# Reviewing a nanobody against a YdhG-like protein

The starting design is a 118-residue nanobody set against a YdhG-like domain-containing protein from Actinomycetota. Every structure and binding outcome here is computed, not measured.

Target sequence: MAVDSAVADYIAGLPDGRREIVRAVHERIRVEVPELEVRMWTRFIGYGHYHYRYASGREGDWFPVGLTNNKQYVSLYICAADQEGYLAEANAERLGRVSVGKSCIRFRRLDDLDIDVAGELVRRAAHLVAAGRFAM

Starting nanobody: QVQLQESGGGLVQAGGSLRLSCAASGTTFSNLHMGWYRQAPGKERELVAGIDTDGDTVYADSVKSRFTISRDNAKNTVYLQMNSLKPEDTAVYYCAAISLRDPGTLYWGQGTQVTVSS

Here is the predicted structure of the unmutated complex.
Amino acid sequence: MAVDSAVADYIAGLPDGRREIVRAVHERIRVEVPELEVRMWTRFIGYGHYHYRYASGREGDWFPVGLTNNKQYVSLYICAADQEGYLAEANAERLGRVSVGKSCIRFRRLDDLDIDVAGELVRRAAHLVAAGRFAM
Amino acid sequence: QVQLQESGGGLVQAGGSLRLSCAASGTTFSNLHMGWYRQAPGKERELVAGIDTDGDTVYADSVKSRFTISRDNAKNTVYLQMNSLKPEDTAVYYCAAISLRDPGTLYWGQGTQVTVSS
Repeated sequence: MAVDSAVADYIAGLPDGRREIVRAVHERIRVEVPELEVRMWTRFIGYGHYHYRYASGREGDWFPVGLTNNKQYVSLYICAADQEGYLAEANAERLGRVSVGKSCIRFRRLDDLDIDVAGELVRRAAHLVAAGRFAM
Repeated sequence: QVQLQESGGGLVQAGGSLRLSCAASGTTFSNLHMGWYRQAPGKERELVAGIDTDGDTVYADSVKSRFTISRDNAKNTVYLQMNSLKPEDTAVYYCAAISLRDPGTLYWGQGTQVTVSS
């Protein structure tokens, strides 16, 4: 799948430690959902794209999966929900030593994150969004 | 609904400088992740610079050290200072904003033309 060259530039420019964490998670996402187009969305690496429109008329464009480095932590976004709720929140206890809020998984070290569980949720999110089931 | 309005584009000689501004309205500005993109004729729109809510920045390699993104939360405004301009910088420049409300949203401005003559 197409990967925006700005993504490689972003990862290469991260501080030591953070660069390796982001690269590892990025590579896992690409393995799990190689069909998703990868682009920079301001300072977010975005994987895929969907357009949503609610009955209220609110609409927008977003990504099912996103990844970014912050000052204090790395954030992985899993922007999907099923009848159990937001995938990330519903699986928070499986994700490791992380902080989870709705769609956002925050962690500081790679071994804080159960990357296999994260990969499972990334794949599920892509399938749900393709079926029209995104974070509500 | 977030609205973005760019200003500051124009014609400038190579080696010159311009400062682009983007005023945001319709939400709490300090919660927006801001960015500048550009699109030259026949090319895809590309990220130039981004700045998050904490002020951390990212730059395309082609503009590093020449361009600086900054924000003034009191004025609900993001800036792009463009120095040492080259003809290759000629493009329409778009302000972009990301709101992380659930679900998130990417907003675009209307664009402002920057033309760098040799």

Numbering is sequential along each chain, with no antibody scheme. The binder's CDR3 lies across an aromatic patch, with I98 and L100 together covering target W41, F44, W62 and Y77. Framework Y37 hydrogen-bonds to the backbone of target M40 and T42, while D52 in CDR2 forms a salt bridge with target R43.

Each candidate is built on and compared with the reference, the best design so far. Replacements always name binder residues.

## M34D and I51D

M34 in CDR1 grazes target T42, and I51 in CDR2 grazes target R43. Replacing both with aspartate is predicted to be severely damaging, and no reliable pose emerges. These positions usually face a nanobody's core, where buried charges could disturb the fold.

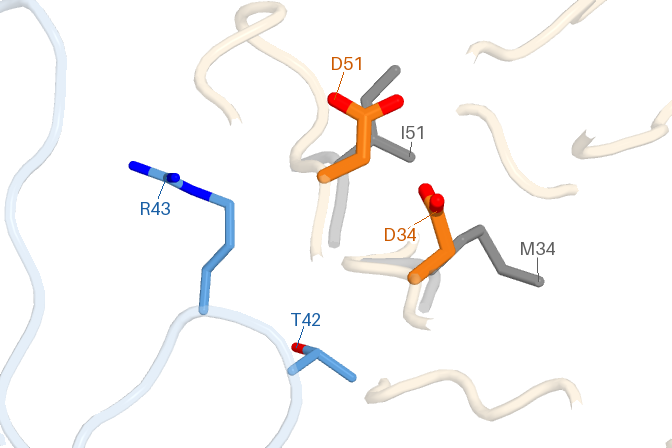
M34D and I51D near target T42 and R43, with old side chains gray, new ones orange and target residues blue. Throughout, dashed lines are the polar contacts of just the one model drawn; the discussion ignores those that don't recur across predictions.

## D52R and V58R

Binder D52 pairs with target R43, and V58, also in CDR2, rests against target Y10 and R43. With both as arginine, computed binding goes down sharply and the pose is uncertain. The pair removes the salt bridge's acid and adds positive charge beside R43, so repulsion is plausible.

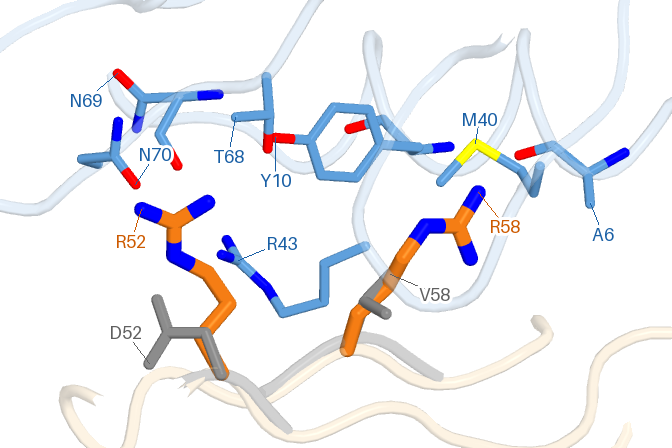
D52R and V58R overlaid on the reference pose, near target Y10 and R43.

## G35I and G104Q

G35 in CDR1 just reaches target T42, while G104 in CDR3 makes a backbone hydrogen bond to target Y52. This candidate is a far poorer predicted binder, with no dependable placement. Either glycine may occupy a space too tight for a large side chain.

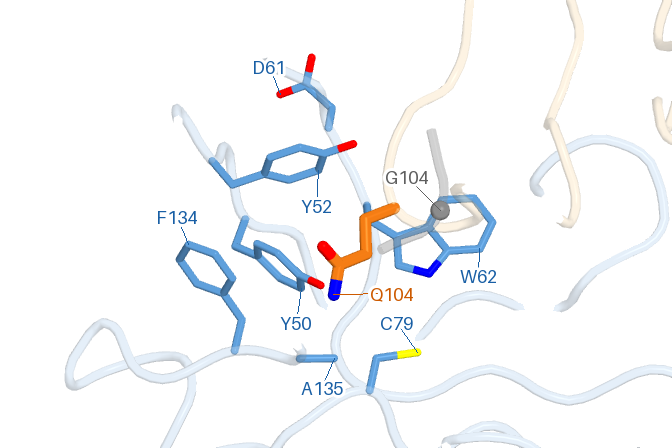
G104Q overlaid on the reference pose, near target Y52 and W62.

## S99N and L106Q

In CDR3, S99 brushes target W62, while L106 lies against target W41 and shares a backbone hydrogen bond with target D61. Predicted binding is improved, and the pair becomes the reference.

Q106 keeps the W41 contact and hydrogen-bonds to target T42, although the backbone bond is gone. N99 makes no consistent contact. Elsewhere, binder H33 gains target R43, and binder L100 leaves target W62 as P103 meets it. Glutamine plausibly suits a spot with both a ring and a polar partner, but neither replacement is tested alone.

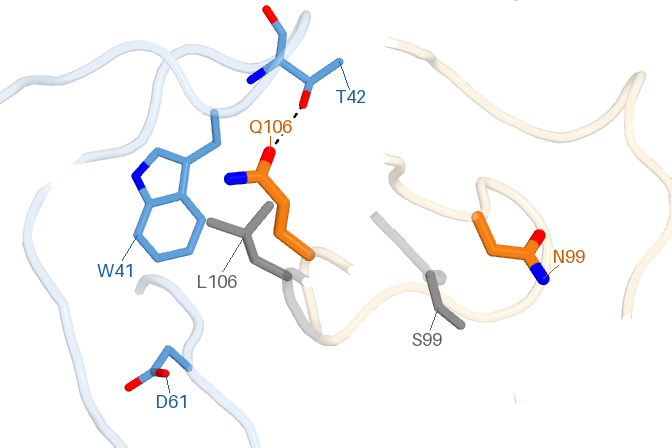
S99N and L106Q, with target W41, T42 and D61.

## P103L

P103 in CDR3 now sits against target W62. Leucine here is predicted to strengthen binding and is carried forward. L103 touches both W62 and target Y77, and binder T105 regains a hydrogen bond to target Y52 that it had at the start. The longer hydrophobic side chain probably fills the aromatic patch better.

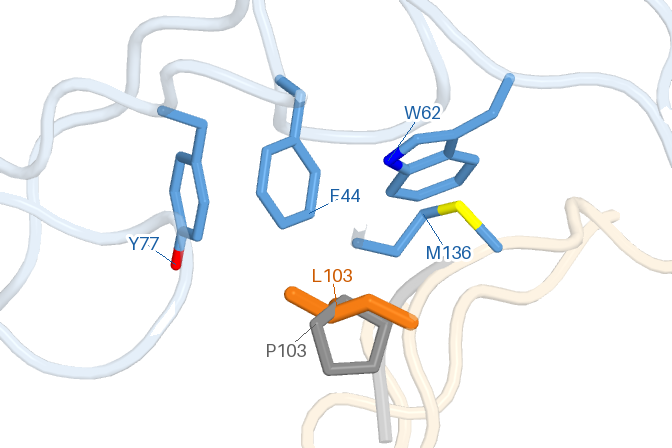
P103L among target F44, W62, Y77 and M136.

## A96K and T105G

A96, at the base of CDR3, grazes target T42, and T105 hydrogen-bonds to target Y52. Predicted binding is greatly reduced. The pose shifts, K96 finds no stable partner, and G105 keeps only faint contacts. Binder L100 gains target W62 and Y77, but binder Y37 loses its bonds to the target backbone. Lysine may be too large here, displacing that anchor.

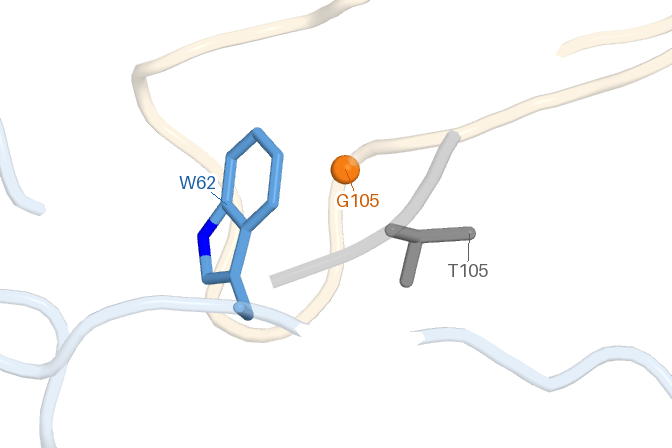
T105G beside target W62, with the old binder laid onto the new pose.

## I51L and V58W

I51 lies at the edge of target R43, while V58 contacts both R43 and target Y10. The pair is predicted to weaken binding substantially, leaving no convincing pose. Tryptophan may overcrowd the site, though leucine could also alter the packing beneath CDR2.

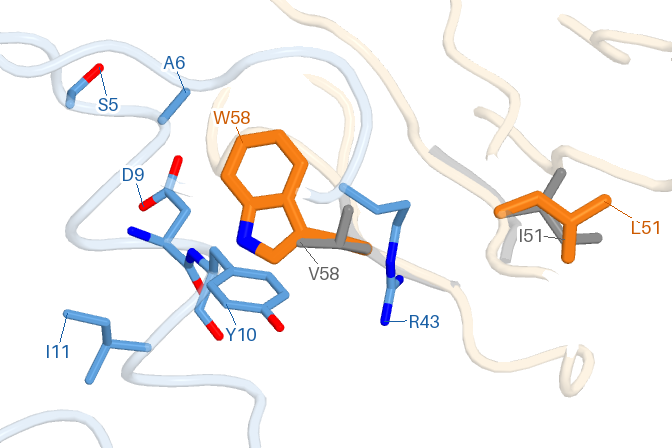
I51L and V58W overlaid on the reference pose, near target Y10 and R43.

## L103E and T105D

L103 covers target W62 and Y77, and T105 bonds to target Y52. With both acidic, computed binding falls steeply and no pose is trustworthy. Burying carboxylates against aromatic rings, close to target D61, is probably costly.

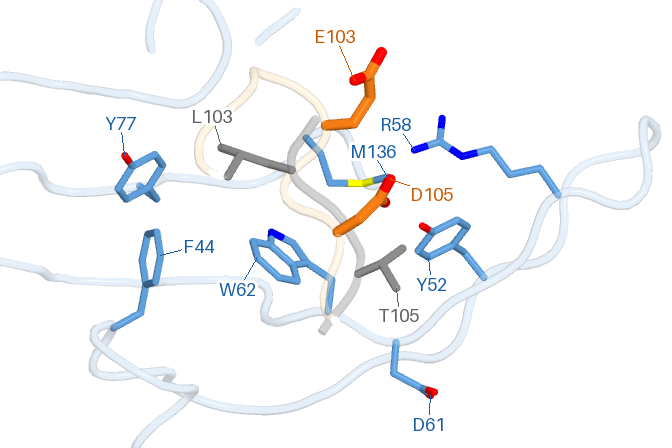
L103E and T105D overlaid on the reference pose, near target Y52, D61, W62 and Y77.

## D56Q and V58R

D56 in CDR2 skims target R43, and V58 sits against R43 and target Y10. The result is a much poorer predicted binder with an unresolved pose. Binder D52 is retained this time, but losing an acid and adding a base near R43 may again be unfavorable.

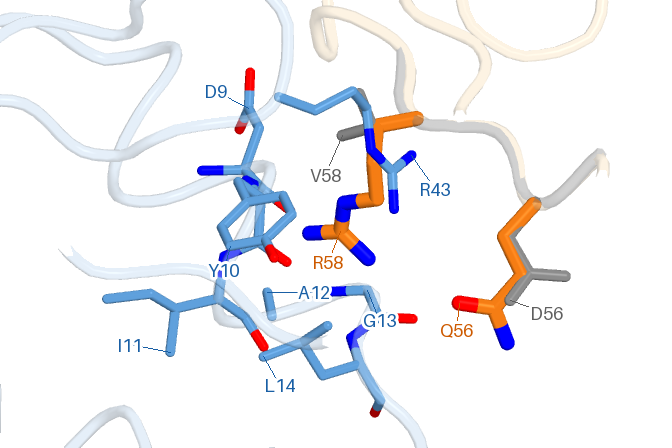
D56Q and V58R overlaid on the reference pose, near target Y10 and R43.

## I98V and Q106R

I98 contacts target W41, T42, F44 and W62, while Q106 touches W41 and hydrogen-bonds to T42. These replacements are predicted to be highly damaging, and no firm pose is found. Valine may underfill the patch, and arginine may not reproduce glutamine's bonding.

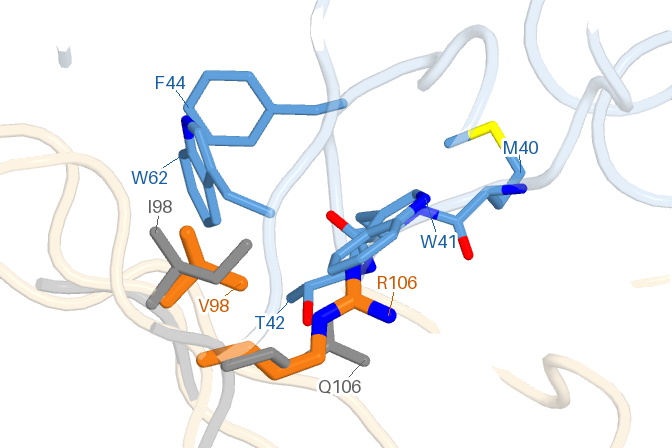
I98V and Q106R overlaid on the reference pose, near target W41, T42, F44 and W62.

## Y59N and G104P

Binder Y59 in CDR2 grazes target D9, and the G104 backbone bonds to target Y52. Predicted binding is markedly reduced. N59 brushes target A6, and P104 meets target W62 without the Y52 bond. Binder K64 gains a salt bridge to target D9, but V58 leaves target Y10 and R43, and Y37 loses target M40. Proline's rigid backbone, which cannot donate a hydrogen bond, may contribute.

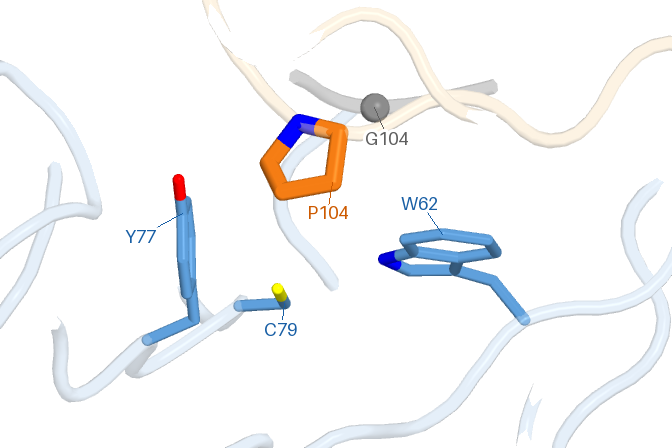
G104P near target W62, Y77 and C79, with the old binder laid onto the new pose.

## I51Y and G104L

I51 has only a marginal contact with target R43, while G104 holds target Y52 through its backbone. Computed binding goes far down, without a credible pose. Both replacements add bulk, which could strain the binder's core or the CDR3 turn.

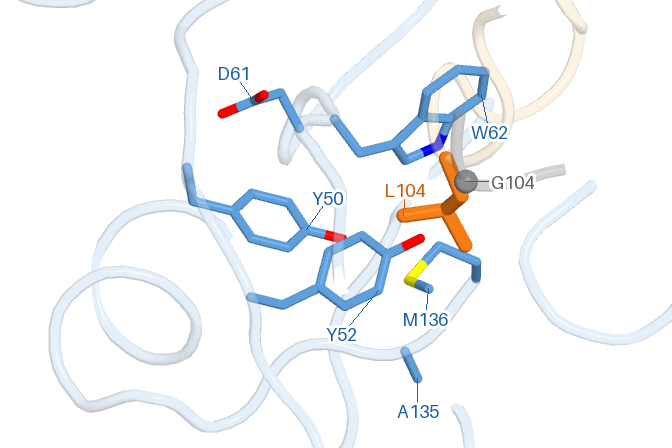
G104L overlaid on the reference pose, near target Y52 and W62.

## D102V and L103Y

D102 in CDR3 now forms a salt bridge with target R58, and L103 rests on target W62 and Y77. The pair is predicted to weaken binding greatly, and its placement is unreliable. Valine cannot keep the charge pair, and tyrosine may fit less well than leucine.

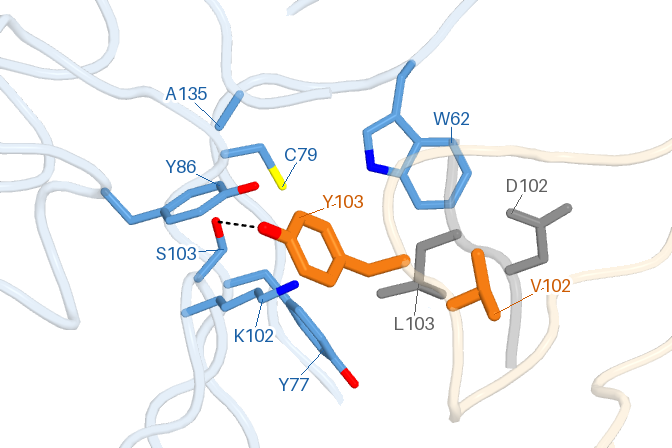
D102V and L103Y, with target W62, Y77 and Y86.

## G35A and V58L

G35 sits at the fringe of target T42, and V58 leans on target Y10 and R43. This is a far poorer predicted binder, with no settled pose. The contacts do not explain so large an effect from such modest additions, though space may be tight.

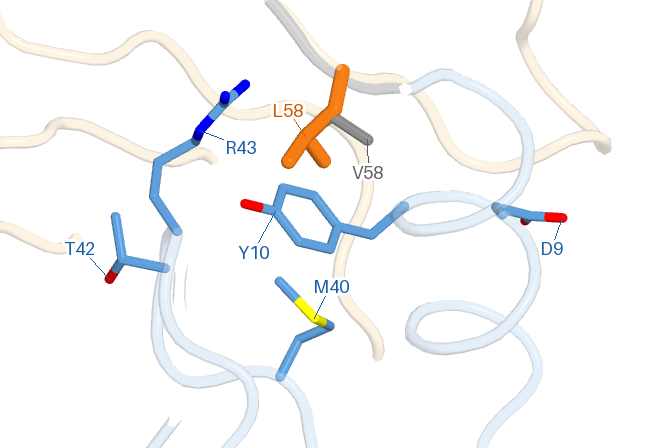
V58L overlaid on the reference pose, near target Y10 and R43.

## V58N and T105S

V58 touches target Y10 and R43, and T105 hydrogen-bonds to target Y52. The combination is predicted to be advantageous and becomes the reference.

N58 keeps both contacts and adds a hydrogen bond to R43. S105 gives up the Y52 bond and only brushes the surface. A compact amide plausibly suits the neighboring arginine, although serine's share cannot be separated.

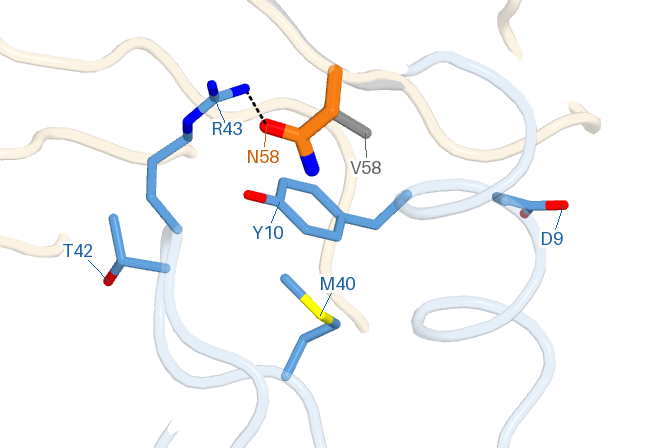
V58N beside target Y10 and R43.

## L103A and S105N

L103 covers target W62 and Y77 and now makes a backbone hydrogen bond to target R58, while S105 lightly touches target Y52 and its surroundings. Predicted binding is reduced, so the reference stays.

A103 retains only Y77, and N105 hydrogen-bonds to Y52. Binder H33 gains a bond to target T68, but Y37 loses target M40 and N58 loses target Y10. The new bonds apparently fail to offset the lost contacts.

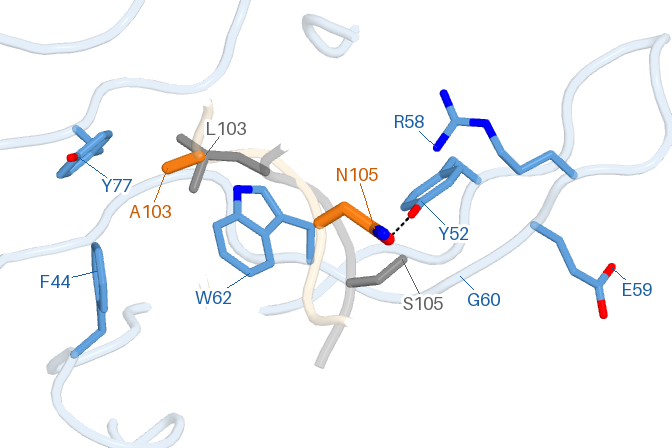
L103A and S105N, with target Y52, R58, W62 and Y77.

## A96Y

A96 makes only glancing contact with target T42. Tyrosine alone is predicted to be severely damaging, with no reliable pose. Together with the earlier lysine candidate, this suggests there is little room at the base of CDR3.

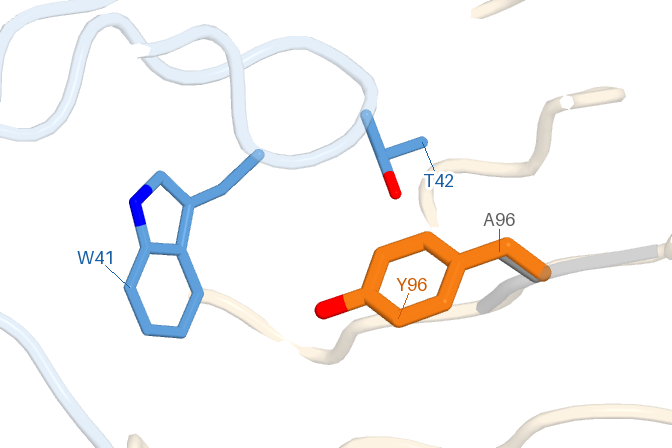
A96Y overlaid on the reference pose, near target W41 and T42.

## What the predictions favor

The best design carries V58N, S99N, P103L, T105S and L106Q. It is a far better predicted binder than the start, and its interface is confidently modelled.

Final nanobody: QVQLQESGGGLVQAGGSLRLSCAASGTTFSNLHMGWYRQAPGKERELVAGIDTDGDTNYADSVKSRFTISRDNAKNTVYLQMNSLKPEDTAVYYCAAINLRDLGSQYWGQGTQVTVSS

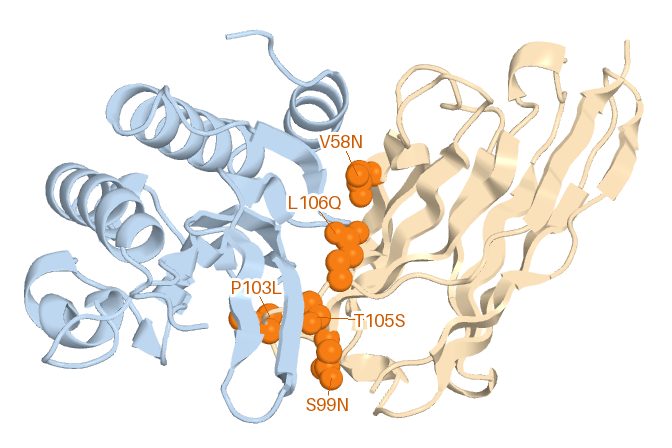
The final complex, with the target pale blue, the binder pale orange and side chains that differ from the start as orange spheres.

The predictions favor hydrophobic coverage of target W41, F44, W62 and Y77 by binder I98, L100 and L103. Leucine at 103 is the only gain isolated by a single replacement.

Around that patch, they favor matched polar partners. Binder D52 and N58 engage target R43, D102 pairs with target R58, Q106 bonds to target T42, and Y37 holds the backbone of target M40 and T42. Glycine at 104 preserves the backbone bond to target Y52, whereas a side-chain bond from 105 appears dispensable.

The predictions argue against bulk at binder 96 and, less firmly because those replacements come in pairs, at 35, 58 and 104. With the same caveat, they disfavor changing binder M34 or I51, adding positive charge near target R43, and placing acids against the aromatic patch.